User: The target is thiamine biosynthesis protein ThiS from Sedimenticola.

Target sequence: MNIFVNDEETRIEPGQTLASLLADLTGGRPVAVAVNDTVIRQDEWPDYRLQEQDRVLVIAPVQGG

Starting nanobody, numbered sequentially: QVQLVESGGGLVQAGGSLRLSCGASGTTLSNYYVGWYRQASGKQRELVASIDIGGITKYADSVKGRFTISRDNAKNTVYLQMNSLKPEDTAVYYCKAATDYDGIFNLYWGQGTQVTVSS

Here is the predicted structure of the unmutated complex.
């Protein structure tokens, strides 16, 4: 099935979780994620099943002083 | 209160150019992912162009080579330069800004600016 990750079309396994996708994409780097403009907390990632045409935004966290 | 405001839209003939601006108040865009999206009447909103905090840009295939996104941190503004405009570029253009600052994820949309390209 196809989704978008940072606006690039990405083919994934049907029923793939957000946790599995991010492990492949980030190599364990810390990231913040929204799916379809909804923030998905890290503890929700293992149970979040991606759907056809989901729009996943992955951004780097920023530390303030 | 954080607000994003788009400007620079209008009516232009095919082949013409416009520059859209996304300005912010209540925050600084330097640490934001910013994307320009458009929505034609009766259609879903689609990505046009984006720029991340590292300056990496991406474009929809339909606009590559014609549109350029850029960031001016001194003016707290992100621009979309639109050249060689076509009637199919007619839409309301929105900016979206997102950041995860100190573990707090923020995402904002502007209200949109109309772009109309006549043949």
């Amino acid at each position: 099935m196809n989704i978008f990750v940072n606006d690039e079309e990405t083919r994934i396994e049907p029923g793939q979780t957000l946790a599995s996708l991010l492990a492949d994409l980030t190599g364990g780097r810390p990231v913040a994620v929204a799916v379809n403009d909804t923030v998905i907390r890290q503890d929700e990632w293992p149970d979040y099943r991606l759907q056809e045409q989901d729009r996943v935004l992955v951004i780097a966290p920023v530390q303030g002083g | 209160q954080v607000q994003l405001v788009e400007s620079g839209g209008g009516l232009v003939q095919a082949g013409g150019s416009l520059r859209l601006s996304c300005g912010a108040s209540g925050t600084t865009l330097s640490n934001y992912y910013v994307g320009w999206y458009r929505q034609a009447s009766g259609k879903q909103r689609e990505l046009v162009a984006s720029i991340d905090i590292g300056g990496i840009t991406k474009y929809a295939d339909s606009v590559k080579g014609r549109f350029t996104i850029s960031r001016d941190n001194a003016k707290n503004t992100v621009y979309l330069q639109m050249n060689s405009l076509k009637p199919e570029d007619t839409a309301v253009y929105y900016c979206k800004a997102a950041t995860d600052y100190d573990g707090i994820f923020n995402l904002y949309w502007g209200q949109g600016t109309q772009v109309t390209v006549s043949s």

Expert: All structures and outcomes here come from computational prediction, so real binding may differ.

User: What does Tyr33Phe + Leu107His do to the starting nanobody?

Expert: Predicted binding is weaker. In the starting design, the binder's Tyr33 in CDR1 rests against the target's Leu57 and Ile59, and its Leu107 in CDR3 against the target's Asp37. Phenylalanine drops a hydroxyl, and histidine replaces a hydrocarbon side chain with a polar ring. The variant has no reliable placement, so its contacts are unknown and either mutation could be responsible.

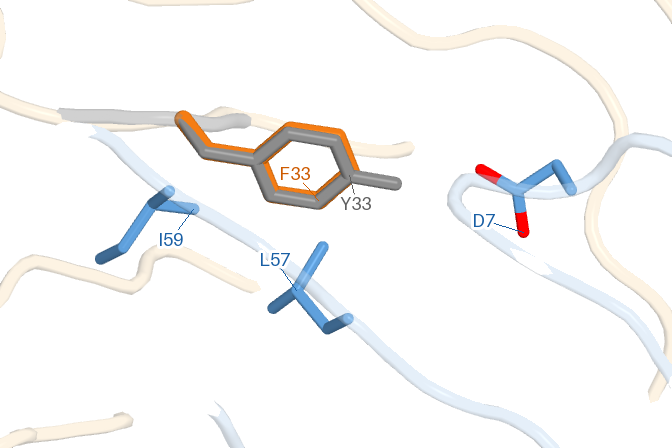
Tyr33Phe overlaid on the earlier pose near Asp7, Leu57 and Ile59, with the old side chain gray, the new one orange and target residues blue. These views use one predicted model apiece and draw its polar contacts as dashes; the text counts only contacts that most of the models share.

User: What about Asn31Leu + Leu107Tyr?

Expert: This variant is inferior by the score, and the starting sequence remains the working design. The binder's Asn31 in CDR1 touches the target's Val62. Leucine might seem a natural partner for valine, but it arrives with a bulky ring at 107, beside the target's Asp37. The modelled complex is too uncertain to separate their effects.

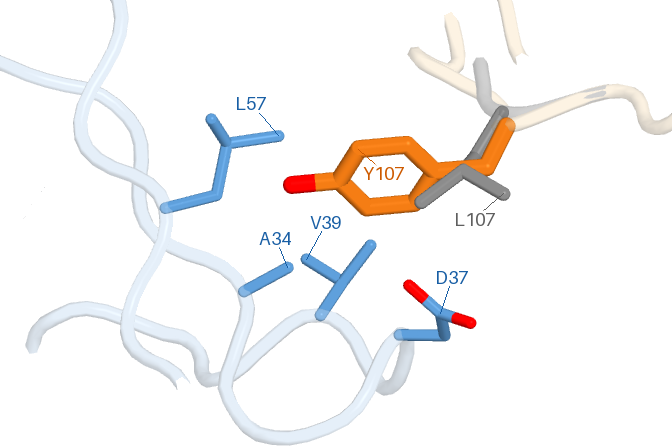
Leu107Tyr overlaid on the earlier pose near the target's Ala34, Asp37, Val39 and Leu57.

User: And Asp100Phe + Asp102Val + Phe105Tyr, all in CDR3?

Expert: Predicted affinity decreases, and no dependable pose emerges. Both binder aspartates make backbone hydrogen bonds with the target's Val62, while Phe105 sits on a hydrophobic patch formed by the target's Ala32, Val33, Ala34, Val39 and Ile59. The new side chains might distort the loop or bury a hydroxyl on that patch.

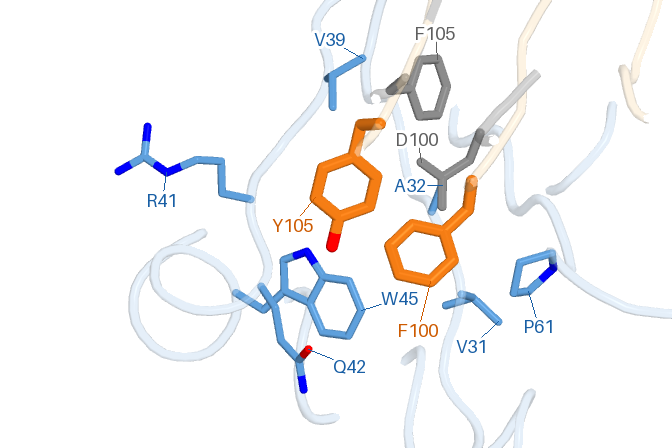
Phe105Tyr and Asp100Phe with target residues including Ala32, Val39, Arg41 and Pro61.

User: How does Asp100Asn + Ile104Val fare?

Expert: Predicted binding is stronger, and this becomes the working design. The binder's Asn100 keeps the aspartate's contacts with the target's Ala32, Pro61 and Val62, adds Ile59 and Ala60, and hydrogen bonds to the Ile59 backbone. A neutral amide that can donate hydrogen bonds plausibly suits this nonpolar spot better than a carboxylate. Binder position 104 makes no lasting contact before or after, though its share of the gain is unknown. Elsewhere, the binder's Tyr33 leaves Ile59 and joins Ser50 and Lys58 around the target's Asp7.

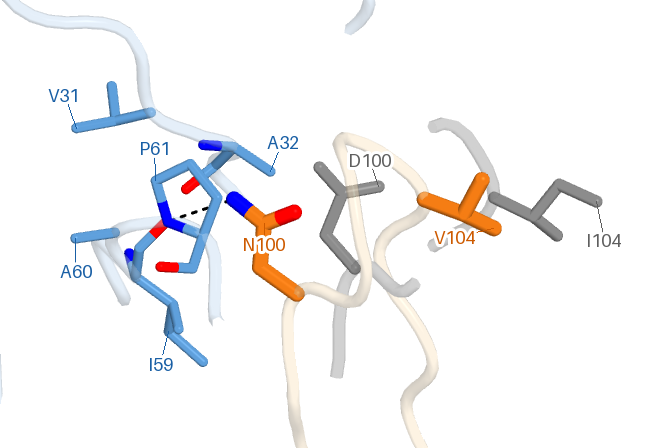
Asp100Asn and Ile104Val with the target's Val31, Ala32, Ile59, Ala60 and Pro61.

User: What follows from Ser50Tyr + Asn100Glu?

Expert: The pair is expected to hurt badly. The binder's Ser50 in CDR2 hydrogen bonds to the target's Asp7, and a rigid ring may not reproduce that geometry. Glutamate at 100 restores a negative charge, on a longer side chain, where asparagine bonds to the target's Ile59 backbone. Both explanations are tentative because the variant cannot be placed reliably.

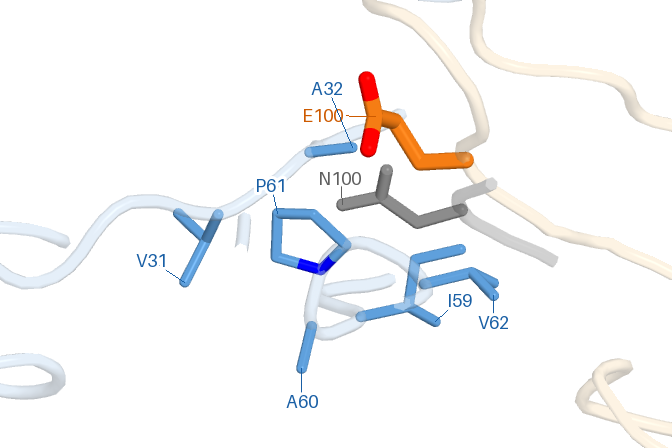
Asn100Glu with the target's Val31, Ala32 and Ile59 through Val62.

User: What happens with Lys96Arg + Tyr101Leu in CDR3?

Expert: Predicted affinity decreases sharply. The binder's Arg96 preserves lysine's salt bridge to the target's Asp37, but Leu101 only grazes the target's Val62 and Gly64, whereas tyrosine lies against Val62. New contacts from the binder's Tyr33 and Lys58 to the target's Asn6 and Glu8 do not compensate. The lost ring is a plausible cause, although the arginine is not cleared.

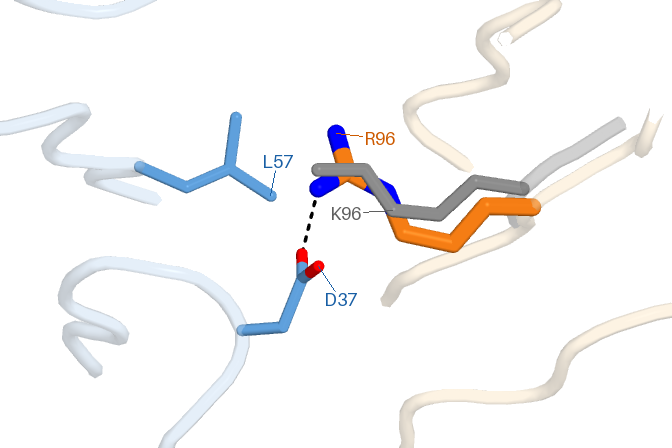
Lys96Arg with the target's Asp37 and Leu57.

User: And Thr99Val on its own?

Expert: It is superior by the score and joins the working design. Swapping a hydroxyl for a methyl leaves this CDR3 residue only brushing the target's Ile59 and Val62, as before. The gains are nearby, where the binder's Tyr101 and Asp102 now reach the target's Gln63. That suggests an indirect effect on how the loop sits.

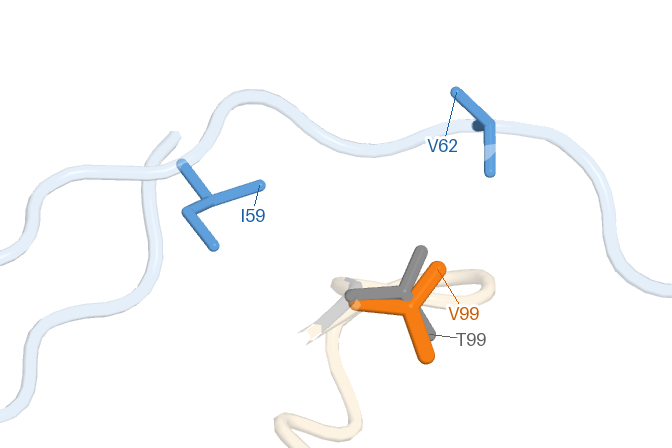
Thr99Val with the target's Ile59 and Val62.

User: What does Gly54Asp + Val99Thr give?

Expert: Weaker predicted binding, so Val99 stays. Binder position 54 in CDR2 has no persistent target contact as either residue, and 99 remains marginal. The binder's Tyr101 loses the target's Gln63, consistent with undoing the previous mutation, though replacing a flexible glycine may also contribute.

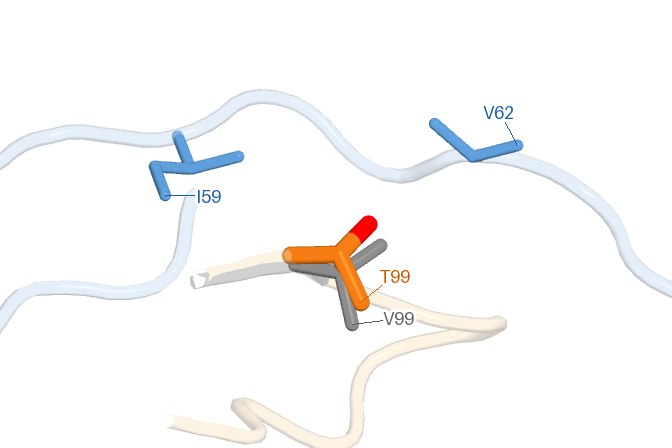
Val99Thr with the target's Ile59 and Val62.

User: How about Ser50Arg + Ile56Ser + Thr57Ile in CDR2?

Expert: This variant is far inferior by the score, with no trustworthy pose. Of the three original binder residues, only Ser50 steadily contacts the target, at Asp7. Arginine could in principle complement that acid, while the other mutations swap polar and nonpolar character away from the interface. The contacts alone do not explain the drop.

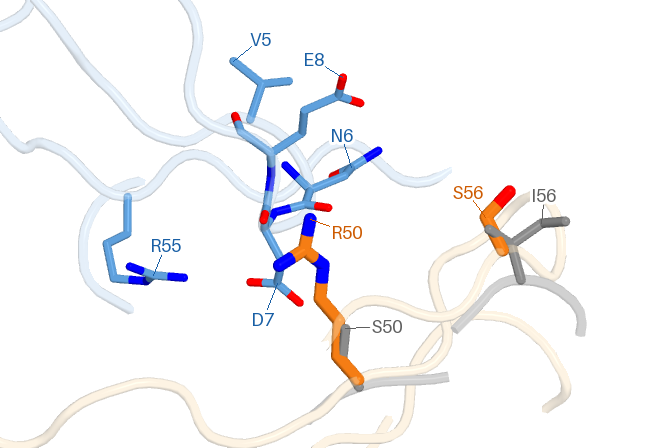
Ser50Arg and Ile56Ser overlaid on the earlier pose near the target's Val5, Asn6, Asp7, Glu8 and Arg55.

User: What is the effect of Asn31Ile + Phe105Trp + Leu107Met?

Expert: Predicted binding is much weaker, and the placement becomes uncertain. The binder's Phe105 covers the target's hydrophobic patch, which here includes Leu57, and tryptophan may be too large for that fit. However, the binder residues touching the target's Val62 and Asp37 change too, so the blame cannot be assigned.

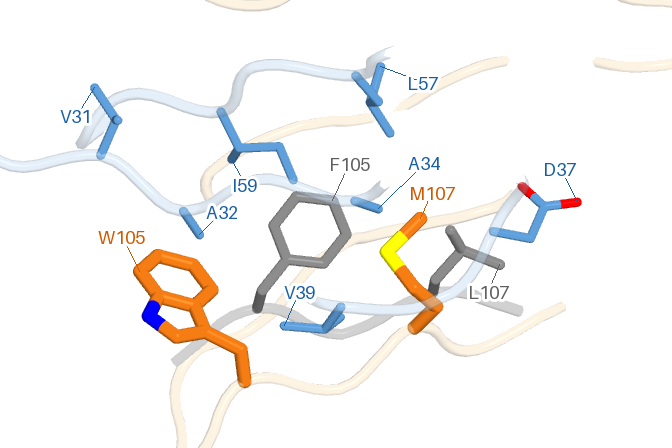
Phe105Trp and Leu107Met with target residues including Ala32, Ala34, Asp37, Val39, Leu57 and Ile59.

User: And Asn31Gly + Gly103Ser?

Expert: Together they are expected to hurt considerably. Glycine removes the binder's side chain next to the target's Val62. The binder's Gly103 only skims the target's Pro61, but it may allow a CDR3 turn that serine resists. Without a credible pose, neither idea can be checked.

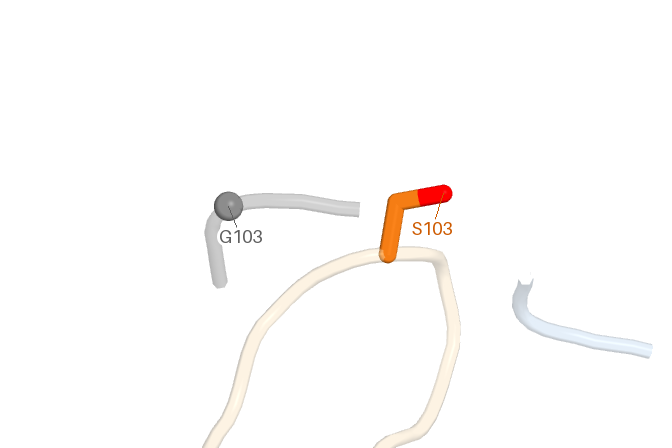
Gly103Ser overlaid on the earlier pose, with no target residue close enough to draw.

User: What does Tyr33Arg do alone?

Expert: Predicted affinity decreases steeply, and the complex is no longer well defined. In the working design, the binder's Tyr33 hydrogen bonds to the target's Asp7 and lies against both Asp7 and Leu57. Arginine offers the acid an opposite charge, but probably cannot replace a ring that serves polar and nonpolar neighbors at once.

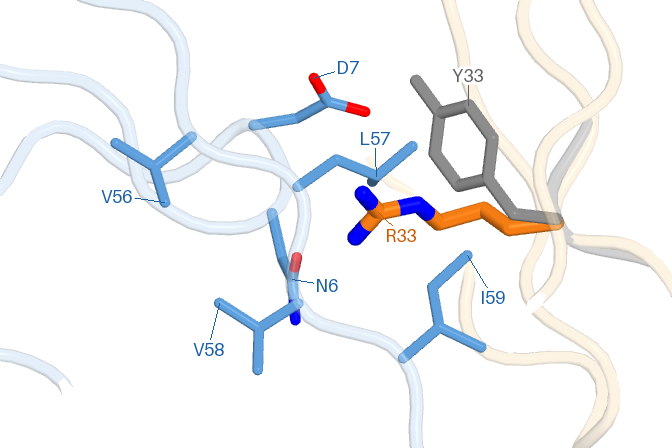
Tyr33Arg overlaid on the earlier pose near target residues including Asn6, Asp7, Leu57 and Ile59.

User: And Thr57Ile alone?

Expert: It is inferior by the score. Neither residue at binder position 57 steadily touches the target, yet the binder's Tyr101 loses the target's Gln63 and Gly64, and Asp102 loses its backbone hydrogen bond to Val62. How a CDR2 mutation loosens these CDR3 contacts is unclear.

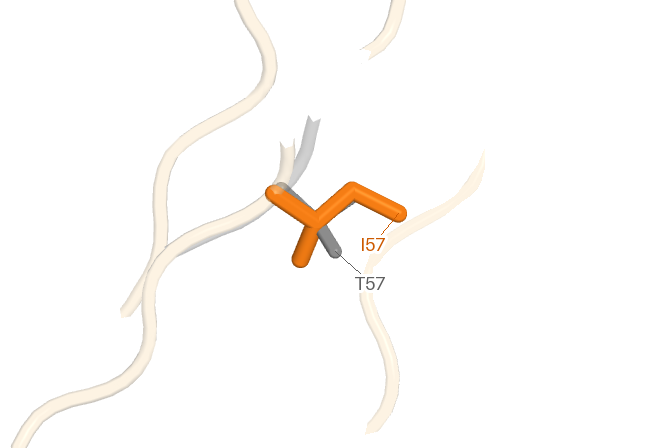
Thr57Ile, with no target residue close enough to draw.

User: What about Ser50Arg + Thr57Ile?

Expert: Predicted binding is about unchanged, and the working design stays as it is. Where serine bonds only to the target's Asp7, the binder's Arg50 lies along Asp7, hydrogen bonds to the Asn6 backbone and forms a salt bridge with Glu8. The binder's Tyr33 shifts toward Asn6 and Ile59, while Tyr101 again loses the target's Gln63 and Gly64. Arginine thus appears to offset the cost of Ile57. The comparison also implicates Ile56Ser in the earlier CDR2 triple variant, which differs only by that mutation.

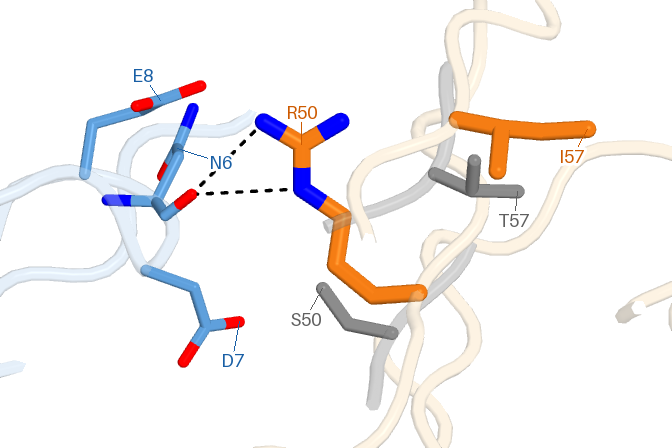
Ser50Arg and Thr57Ile with the target's Asn6, Asp7 and Glu8.

User: How does Leu107Lys fare?

Expert: It is expected to hurt severely. The binder's Leu107 touches the target's Asp37, so a salt bridge might seem possible, but no convincing pose results. The binder's Lys96 already pairs with that acid, and a second positive charge may be unwelcome there. Leucine's shape may also support CDR3.

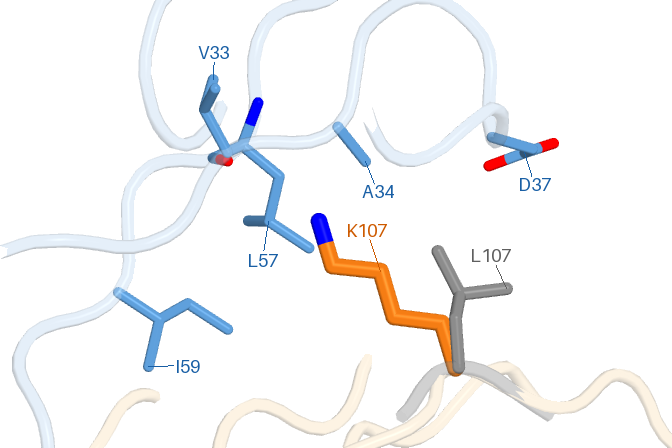
Leu107Lys overlaid on the earlier pose near the target's Val33, Ala34, Asp37, Leu57 and Ile59.

User: What comes of Ile53Ser + Gly54Tyr + Asp102Glu?

Expert: A large decrease in predicted affinity, with the pose unresolved. The binder's Ile53 is only lightly in contact with the target's Val62, and Gly54 has no steady partner. Its Asp102 follows the target's tail, touching Gln63 and hydrogen bonding to the backbones of Val62 and Gly64. Glutamate's extra length could upset that geometry, or the other mutations could reshape CDR2.

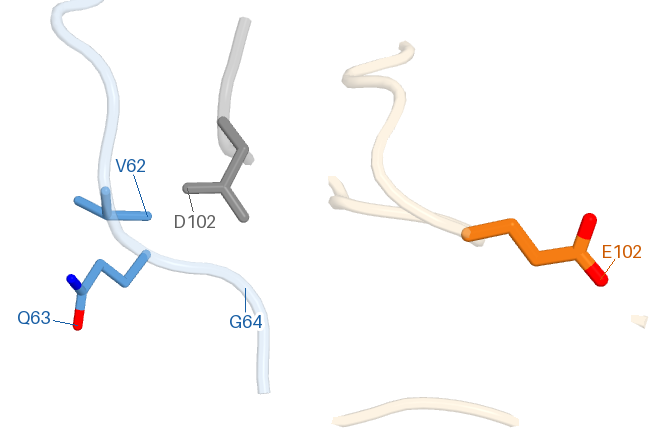
Asp102Glu overlaid on the earlier pose near the target's Val62, Gln63 and Gly64.

User: And Tyr33Trp + Leu107Asp?

Expert: Predicted binding is far weaker, again without a reliable pose. Tryptophan is aromatic but lacks the hydroxyl that the binder's Tyr33 offers the target's Asp7. Aspartate at 107 puts a like charge beside the target's Asp37. Either could account for the loss.

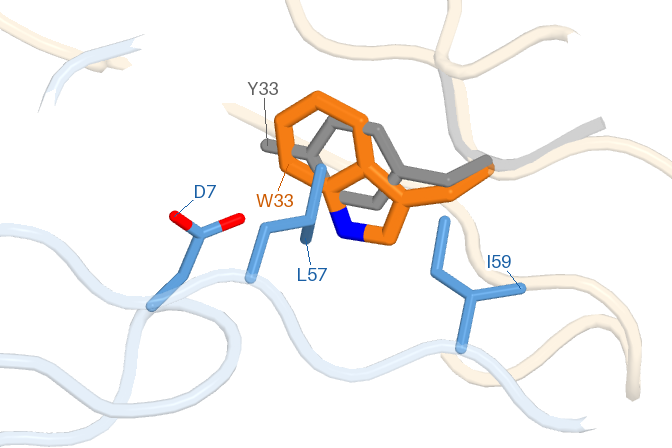
Tyr33Trp overlaid on the earlier pose near the target's Asp7, Leu57 and Ile59.

User: What does Ser50Arg + Thr57Ile + Val99Thr do?

Expert: Predicted affinity increases, and all three mutations are carried forward. The binder's Arg50 again engages the target's Asn6, Asp7 and Glu8, while Ile57 makes no steady contact and Thr99 stays marginal. The binder's Tyr33 gains Asn6, and framework Tyr37 hydrogen bonds to Asp7. Contacts from the binder's Asp102 to the target's Gln63 and from Leu107 to Asp37 are lost. Since the CDR2 pair alone makes little difference, Val99Thr supplies the gain here, although valine is favored in the earlier background. Its own contacts do not explain that reversal.

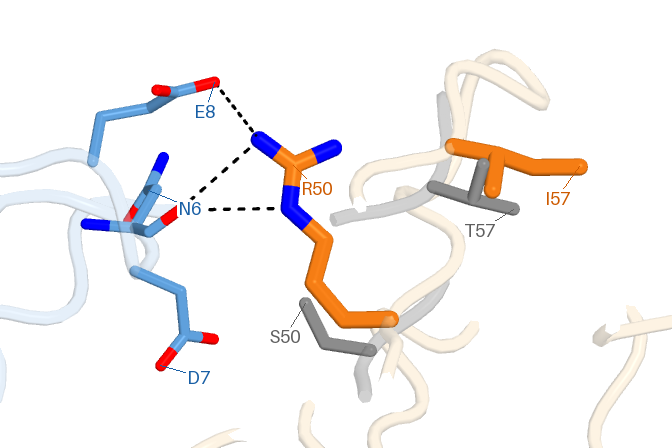
Ser50Arg and Thr57Ile with the target's Asn6, Asp7 and Glu8.

User: Which design is best overall?

Expert: That last variant, with a confidently modelled interface and much stronger predicted binding than the start. Its net mutations are Ser50Arg + Thr57Ile + Asp100Asn + Ile104Val.

Final sequence: QVQLVESGGGLVQAGGSLRLSCGASGTTLSNYYVGWYRQASGKQRELVARIDIGGIIKYADSVKGRFTISRDNAKNTVYLQMNSLKPEDTAVYYCKAATNYDGVFNLYWGQGTQVTVSS

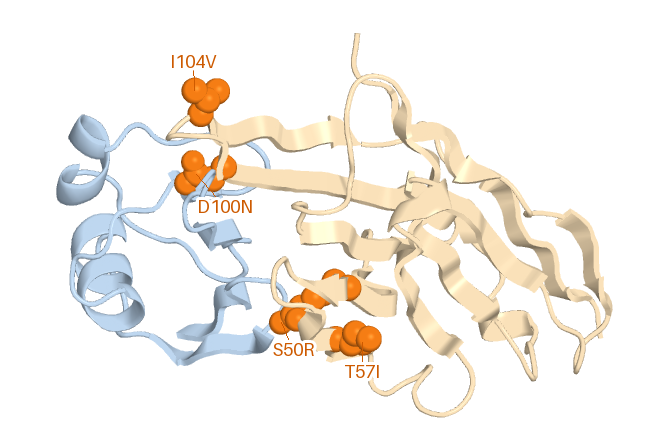
The final complex, with the target pale blue, the binder pale orange and side chains that differ from the start as orange spheres.

User: What does this target want from a binder?

Expert: The predictions favor a hydrophobic center with polar anchors around it. The binder's Phe105 covers the target's patch around Ala32, Ala34, Val39, Leu57 and Ile59. Beside it, a small neutral amide at binder position 100 bonds to the backbone of the target's Ile59, and Asn31 and Tyr101 lie against Val62.

The target's Asn6, Asp7 and Glu8 suit hydrogen bond donors and positive charges, supplied by the binder's Tyr33, Tyr37, Arg50 and Lys58. The target's Asp37 pairs with the binder's Lys96 and Trp109.

The predictions disfavor Tyr33Arg and Leu107Lys, so an opposite charge near an acid is not enough. They also argue against Ile56Ser, and against Thr57Ile alone. Variants that enlarge binder residues 100 or 105 score lower, though always with other mutations present. The preference at binder position 99 depends on the rest of the sequence, so it is best judged in combination.